Engineer: The target is a bacterial acyl-CoA thioester hydrolase: MKAKALLSATTELEVQFFDVDSMRVVWHGNYVKYLEVARCELLKLFDYNYLQMEASGYMWPIVDMRIKYVASAKLSEWITIEASLVEYQTRIKIDYIVRDKTTQKILTKAHTIQVAVEMSTGEMSFNTPQCLLDKLAPFLDKE

The starting minibinder is: MEVEVEARPGITLVMNAAMVEYVKALLRSGKGSPEEAEERAVRQMRRSFRREGVSEEWVDIAEAIYRGMFDYVMKNQ

Predicted starting complex, target first:
Amino acid sequence: MKAKALLSATTELEVQFFDVDSMRVVWHGNYVKYLEVARCELLKLFDYNYLQMEASGYMWPIVDMRIKYVASAKLSEWITIEASLVEYQTRIKIDYIVRDKTTQKILTKAHTIQVAVEMSTGEMSFNTPQCLLDKLAPFLDKE
Amino acid sequence: MEVEVEARPGITLVMNAAMVEYVKALLRSGKGSPEEAEERAVRQMRRSFRREGVSEEWVDIAEAIYRGMFDYVMKNQ
């Protein structure tokens, strides 16, 4: 059973010279920065990127990540990265799909899980802070 | 055929045979030992990511991924 996303954001970018190795293929670890870019675009949709997280008094460390490499991306290839918010009530889980923009072939699939840690105490919050739920409220009514 | 590699606690890579062979080819084409190639790749990645403004958390994750992939391939020649 696939999790239903509350909302998603898609980022498009062209693979740059500094992303590839001598064989003009994207370094496997370089996908990580593509995922971060896509996550930031998703978080902007509900105004909860790094600065808003800090202002709310919470850190959101990544506690789990899975990345599945399916096929390679090459220099000058355009790719899309779709980041989807699939869990938000106790933790943030984001699913990612990286595709070749032209062929739509899946290149990489991943997920990250983040948990809220209260900055003042260092304690993990068992439930998503109300400040985040308030920011998500406009999207919950559109289901 | 898929292989799971735990790069560090909480970070899992899933590789197929093509990716494993690609990394083997990359190691064979470089100068020096496989260990030297790993260190060059990590150093270059960290420098590049920091210049691009990637957060330190994600830089550390990328390093773990690089090392996990390279170490697996070197051990499972």

Analyst: All structures and effects here are computed predictions, judged at the binding interface, rather than measurements.

Engineer: What do the binder mutations L13->A, V14->A and S55->A do?

Analyst: Computed binding drops sharply. Binder L13 grazes target I67 and Y69, V14 pairs its backbone with both and rests on target K68, and S55 hydrogen-bonds to target E36. Alanine may weaken both strand and loop, but the mutant has no reliable pose to check.

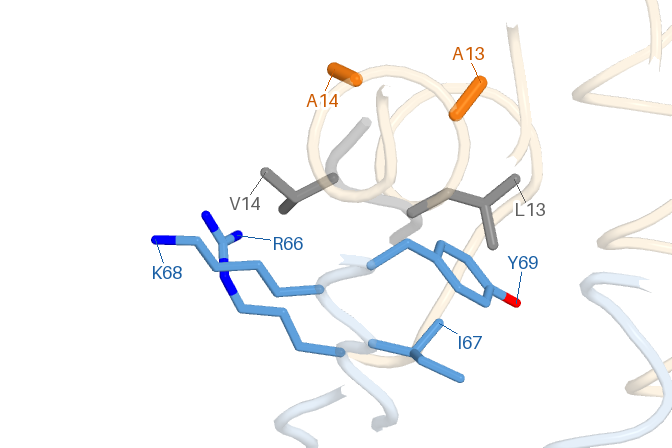
V14->A and L13->A overlaid on the starting pose by target I67, K68 and Y69, with old side chains gray, new ones orange and target residues blue. Here and below, any dashes link polar atoms that lie close in one sampled model; the discussion ignores those that don't recur across predictions.

Engineer: What about N16->Q with F49->V?

Analyst: The pair ranks far worse, with no dependable placement. Binder N16 hydrogen-bonds to the backbone of target V70, and binder F49 lies against target N30 and K33. Glutamine could be too long or valine too short.

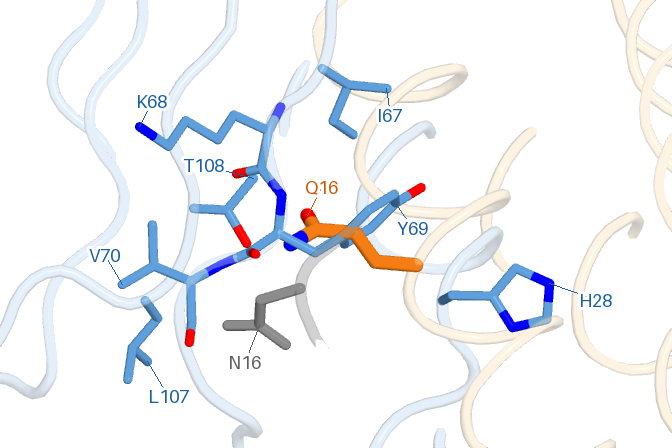
N16->Q overlaid on the starting pose near target Y69 and V70.

Engineer: And N16->F alone?

Analyst: It is predicted to be strongly deleterious. Phenylalanine's side chain cannot hydrogen-bond to target V70, and its ring needs more room. Either could matter, since the new arrangement is uncertain.

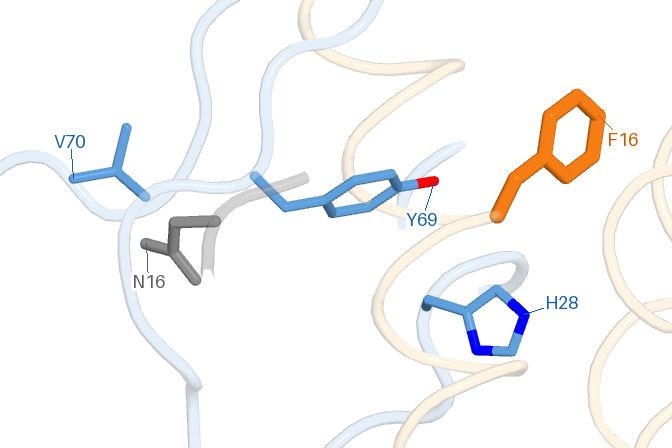
N16->F on the starting pose beside target H28, Y69 and V70.

Engineer: How do T12->K, F49->L and Y66->I fare?

Analyst: Far worse than the incumbent, still the starting design. Binder T12 pairs with the backbone of target M65 and I67, while binder Y66 covers target W27 and G29 and hydrogen-bonds to N30. Removing both aromatic rings around target N30 may hurt, but no trustworthy structure emerges and the effects are inseparable.

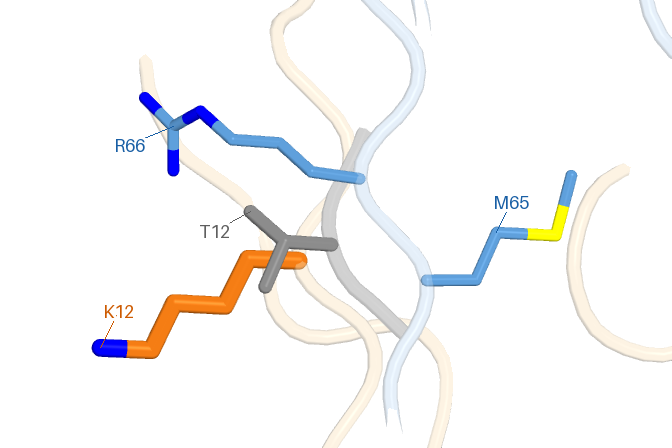
T12->K on the starting pose beside target M65 and R66.

Engineer: What does N16->V do?

Analyst: It is much less likely to bind, by the model, and its placement is unresolved. Valine is close to asparagine in size, so lost polarity near target V70 or altered backbone preferences seem likelier causes than bulk.

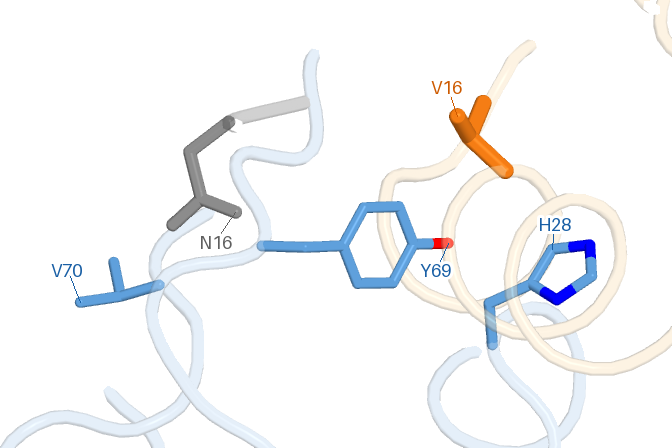
N16->V on the starting pose near target H28, Y69 and V70.

Engineer: And I11->K, W58->D and I65->A?

Analyst: Computed binding falls steeply, leaving no credible pose. Binder I11 and I65 only brush the target, but W58 nestles among target V32, L35, E36, R39 and I62. Aspartate would remove that broad surface and put negative charge near target E36, making it a plausible but unisolated cause.

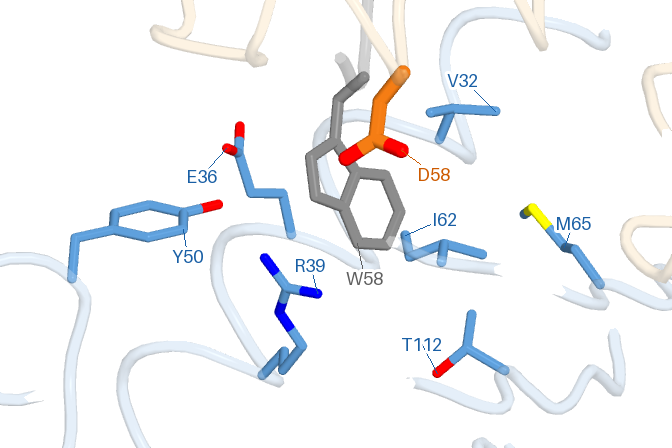
W58->D on the starting pose among target V32, E36, R39 and I62.

Engineer: What about E57->K with F70->Y?

Analyst: That mutant ranks worse. Binder E57 touches target I62 and hydrogen-bonds to its backbone; lysine loses both contacts and sits near target R39, which probably repels it. The binder's ring at 70 shifts from target W27 to H28, and binder S55, W58 and I61 each lose a contact.

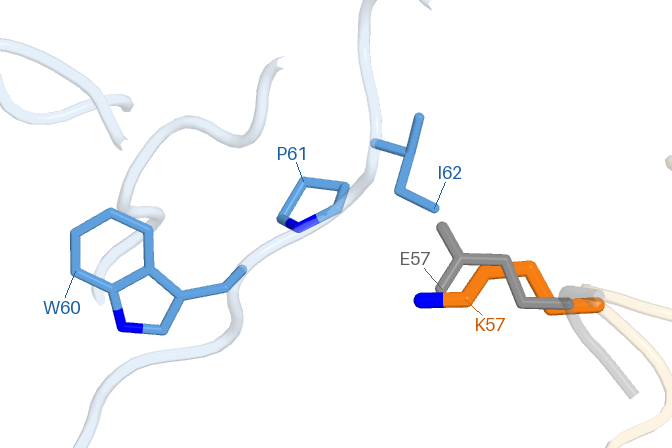
E57->K beside target W60, P61 and I62.

Engineer: How about L13->P, N16->D and I65->V?

Analyst: Together they are predicted to be highly deleterious, with no settled binding mode. Proline could distort the binder strand that pairs with the target, and aspartate lacks asparagine's donor for the backbone of target V70. The effect of trimming binder I65 cannot be read separately.

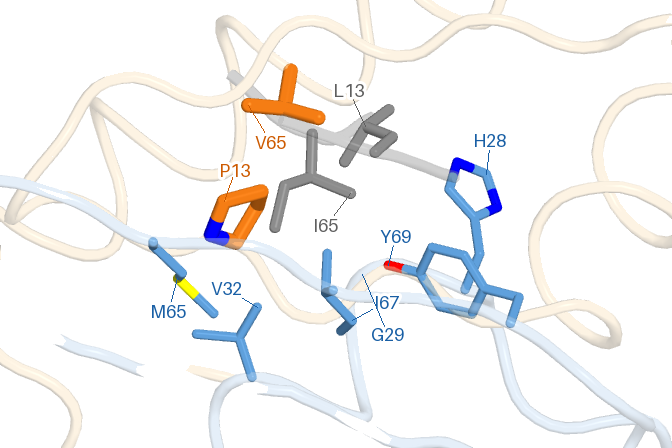
I65->V and L13->P on the starting pose near target V32, I67 and Y69.

Engineer: And T12->I, N16->W and W58->N?

Analyst: They rank far worse. The new contacts are unknown, but the mutant removes both the asparagine that reaches target V70 and the large ring between target V32 and I62. Either loss might suffice.

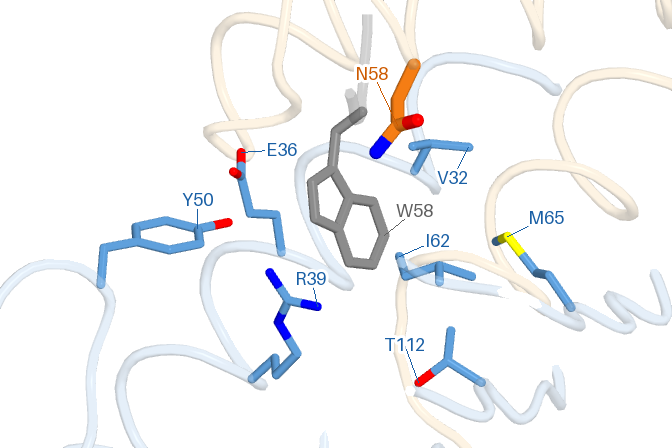
W58->N on the starting pose among target V32, E36, R39 and I62.

Engineer: What happens with E52->G, I65->A and Y66->V?

Analyst: The set is predicted to be neutral, so the incumbent stays. Glycine loses the salt bridge to target K33 but also removes a negative charge near target D19. Binder V66 only skims target H28 and G29, A65 grazes target V32, and S55 loses its hydrogen bonds to target E36. New packing of binder V54 on target K33 and binder W58 on target T112 may compensate.

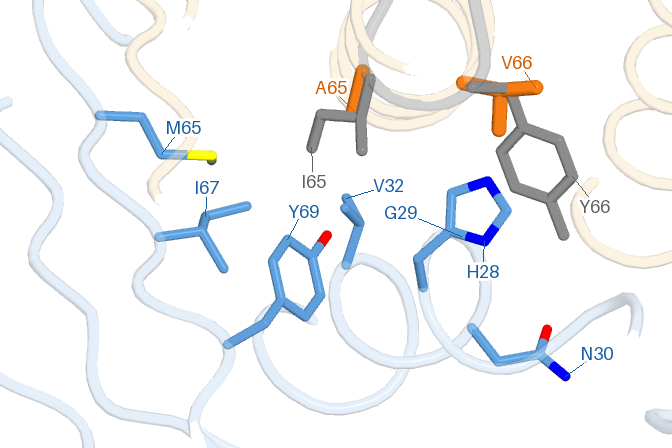
Y66->V and I65->A near target H28, G29, N30 and V32.

Engineer: And F70->P?

Analyst: Computed binding goes far down, and the binder cannot be placed reliably. Binder F70 leans on target W27 from the third helix. Proline removes that ring and probably disrupts the helix too.

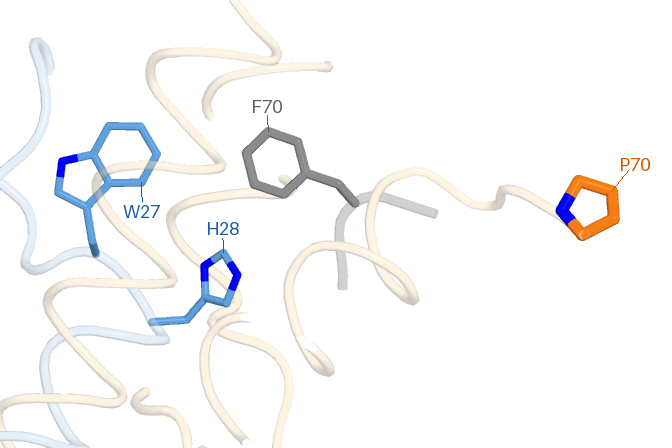
F70->P on the starting pose beside target W27 and H28.

Engineer: What does V14->L do?

Analyst: It ranks far worse, without a convincing pose. Leucine favors strands less than valine, but it could still pair with target I67 and Y69 and touch K68, so the contacts do not explain so large a drop.

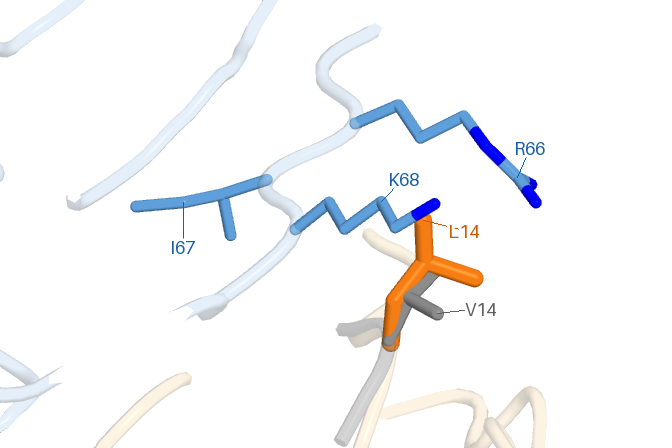
V14->L on the starting pose by target R66, I67 and K68.

Engineer: How about N16->F with L26->T?

Analyst: By the model, this mutant is much less likely to bind, and its geometry is uncertain. N16->F already does badly alone. Replacing binder L26, which lies against target W27, with a smaller polar residue brings no rescue.

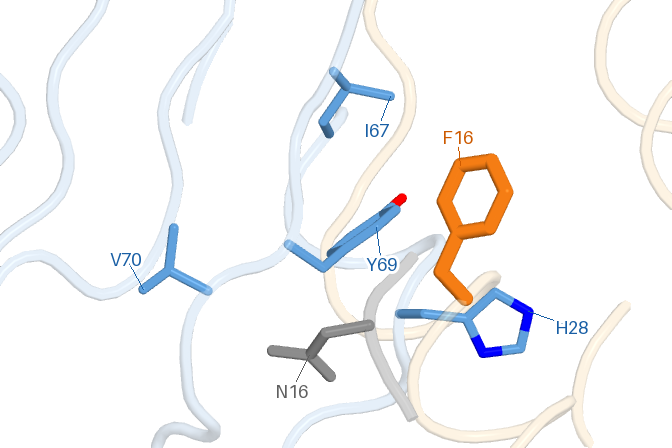
N16->F on the starting pose near target H28, I67, Y69 and V70.

Engineer: And T12->R with V14->F?

Analyst: The pair is predicted to be beneficial and becomes the incumbent. Both positions keep their backbone pairing. Binder F14 now covers target R66 as well as K68, while position 12 stops packing on R66; a ring plausibly suits the hydrocarbon stems of those side chains. Binder I11 gains packing on target M65 and binder S55 on target Y50, though binder E4 loses its salt bridge to target R66. Neither mutation can take the credit alone.

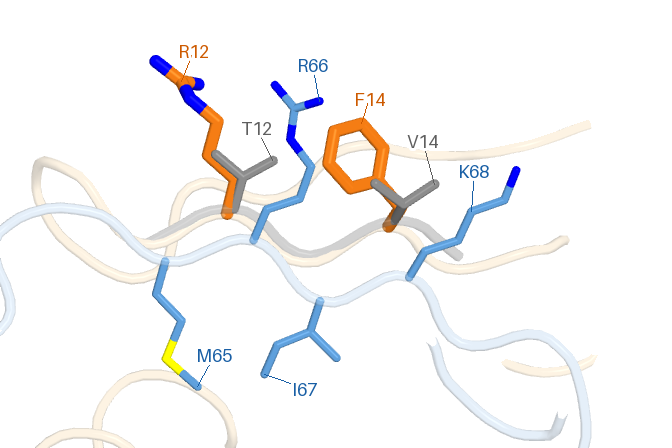
V14->F and T12->R along target M65, R66, I67 and K68.

Engineer: From there, what about R12->P, F14->M and A62->Q?

Analyst: Computed binding plunges, with no reliable complex. Proline lacks the backbone NH used in strand pairing, methionine gives up the ring over target R66 and K68, and glutamine may crowd target V32, which binder A62 touches. Any could contribute.

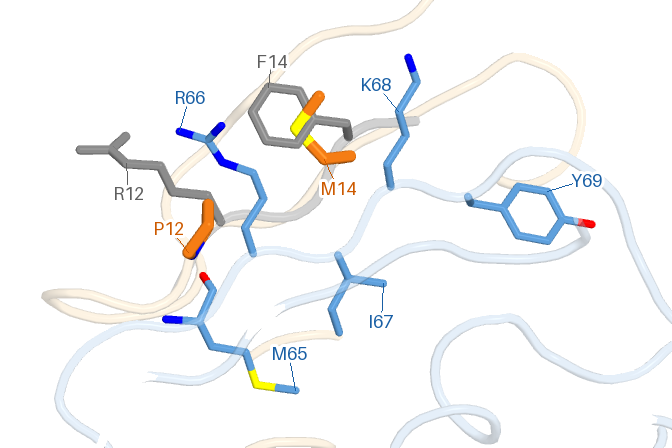
F14->M and R12->P on the incumbent's pose along target M65 through Y69.

Engineer: And E2->A?

Analyst: It is predicted to be strongly deleterious. Binder E2 rests against target K68 in the incumbent and forms a salt bridge with it in the starting design. That suggests the negative charge matters, though the mutant yields no dependable structure to confirm it.

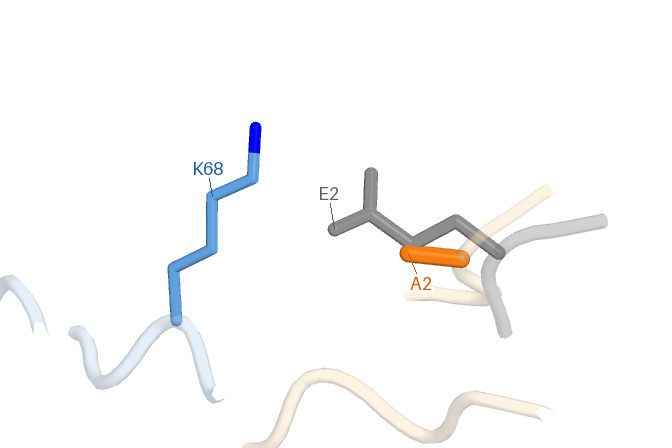
E2->A on the incumbent's pose beside target K68.

Engineer: What does I65->V do alone?

Analyst: Computed binding goes up, and the mutation is carried forward. Binder I65 only grazes target V32 and I67, whereas valine sits against V32. Binder L13 and M15 also gain packing on target Y69, and binder L26 on target D21. The shorter side chain may let the binder settle closer.

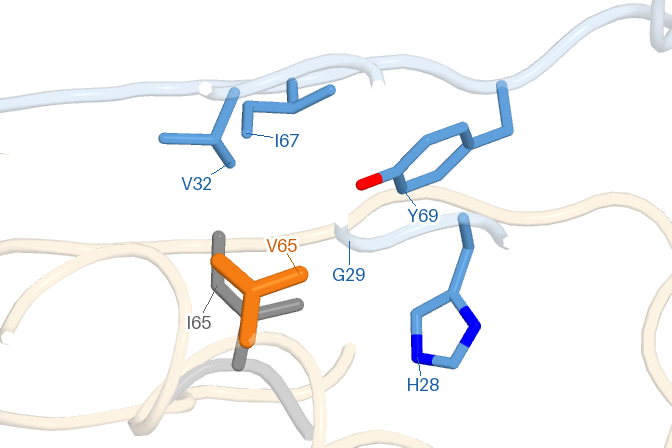
I65->V near target H28, G29, V32, I67 and Y69.

Engineer: How about G30->R, A41->V and V54->R?

Analyst: This mutant ranks better and becomes the incumbent. Binder G30 and A41 have no consistent target contact, but R30 and V41 both reach target W27. Binder R54 keeps valine's contact with target K33 and adds packing and a salt bridge with target E36. Binder Y66 and F70 gain contact with target H28. Added coverage and charge pairing may both help. Binder N16 loses its hydrogen bond to target V70, so that bond alone may not explain the position's sensitivity.

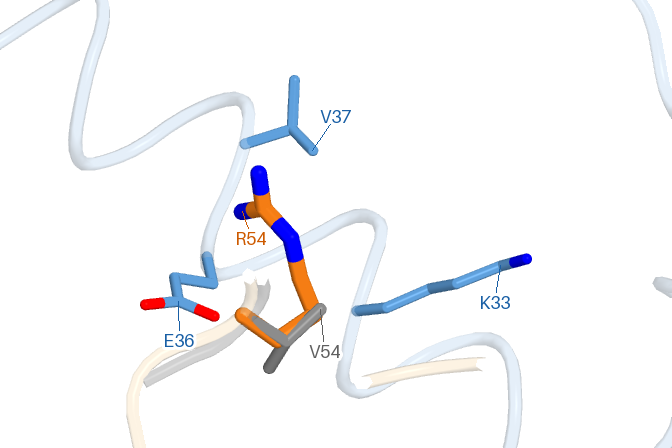
V54->R beside target K33, E36 and V37.

Engineer: And V23->I with Y66->F?

Analyst: The pair is less likely to bind, by the model, so the incumbent stays. Binder position 23 has no lasting target contact either way. Binder F66 keeps target G29 but loses W27, H28 and the hydrogen bond to N30, while other contacts around target H28 and Y69 reshuffle. The missing hydroxyl may matter here, but it is not isolated, and the neutral mutant containing Y66->V lacks it too.

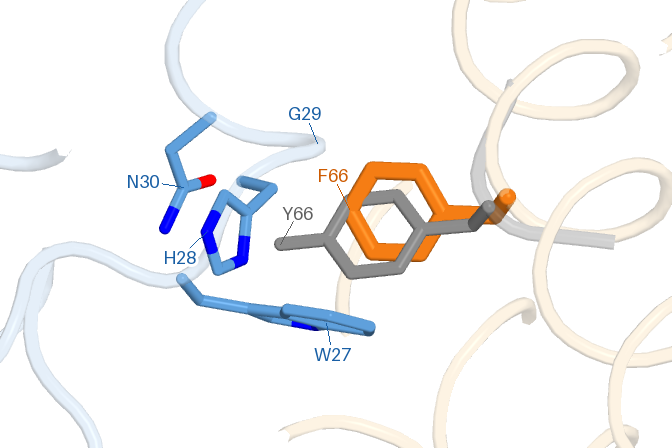
Y66->F beside target W27, H28, G29 and N30.

Engineer: Which design is best overall?

Analyst: The incumbent carrying T12->R, V14->F, G30->R, A41->V, V54->R and I65->V ranks far better than the start and has a confidently predicted interface: MEVEVEARPGIRLFMNAAMVEYVKALLRSRKGSPEEAEERVVRQMRRSFRREGRSEEWVDIAEAVYRGMFDYVMKNQ

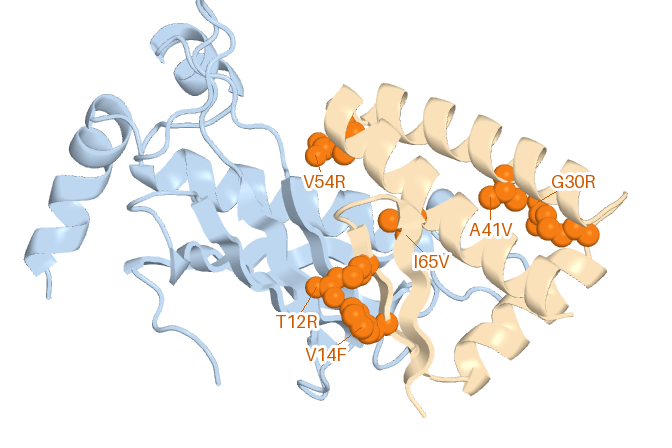
The final complex, with the target pale blue, the binder pale orange and side chains that differ from the start as orange spheres.

Engineer: What does this target want from a binder?

Analyst: The predictions favor backbone pairing of binder positions 10, 12 and 14 with target M65, I67 and Y69. Around that strand, they favor arginine at 12 together with phenylalanine at 14, asparagine at 16, and glutamate at 2 facing target K68.

Against target V32 and I62, they favor a large aromatic at binder 58, with small nonpolar residues at 62 and 65 touching V32. Target W27 is surrounded by binder L26, R30, V41, Y66 and F70, while target E36 takes a salt bridge from binder R54 and hydrogen bonds from binder S55. Several of these preferences rest on grouped mutations or contacts alone.

The predictions argue against replacing binder N16 or E2, leucine at 14, and proline in the pairing strand or third helix. Less certainly, they also disfavor small polar residues at 58 and positive charge at 57, near target R39.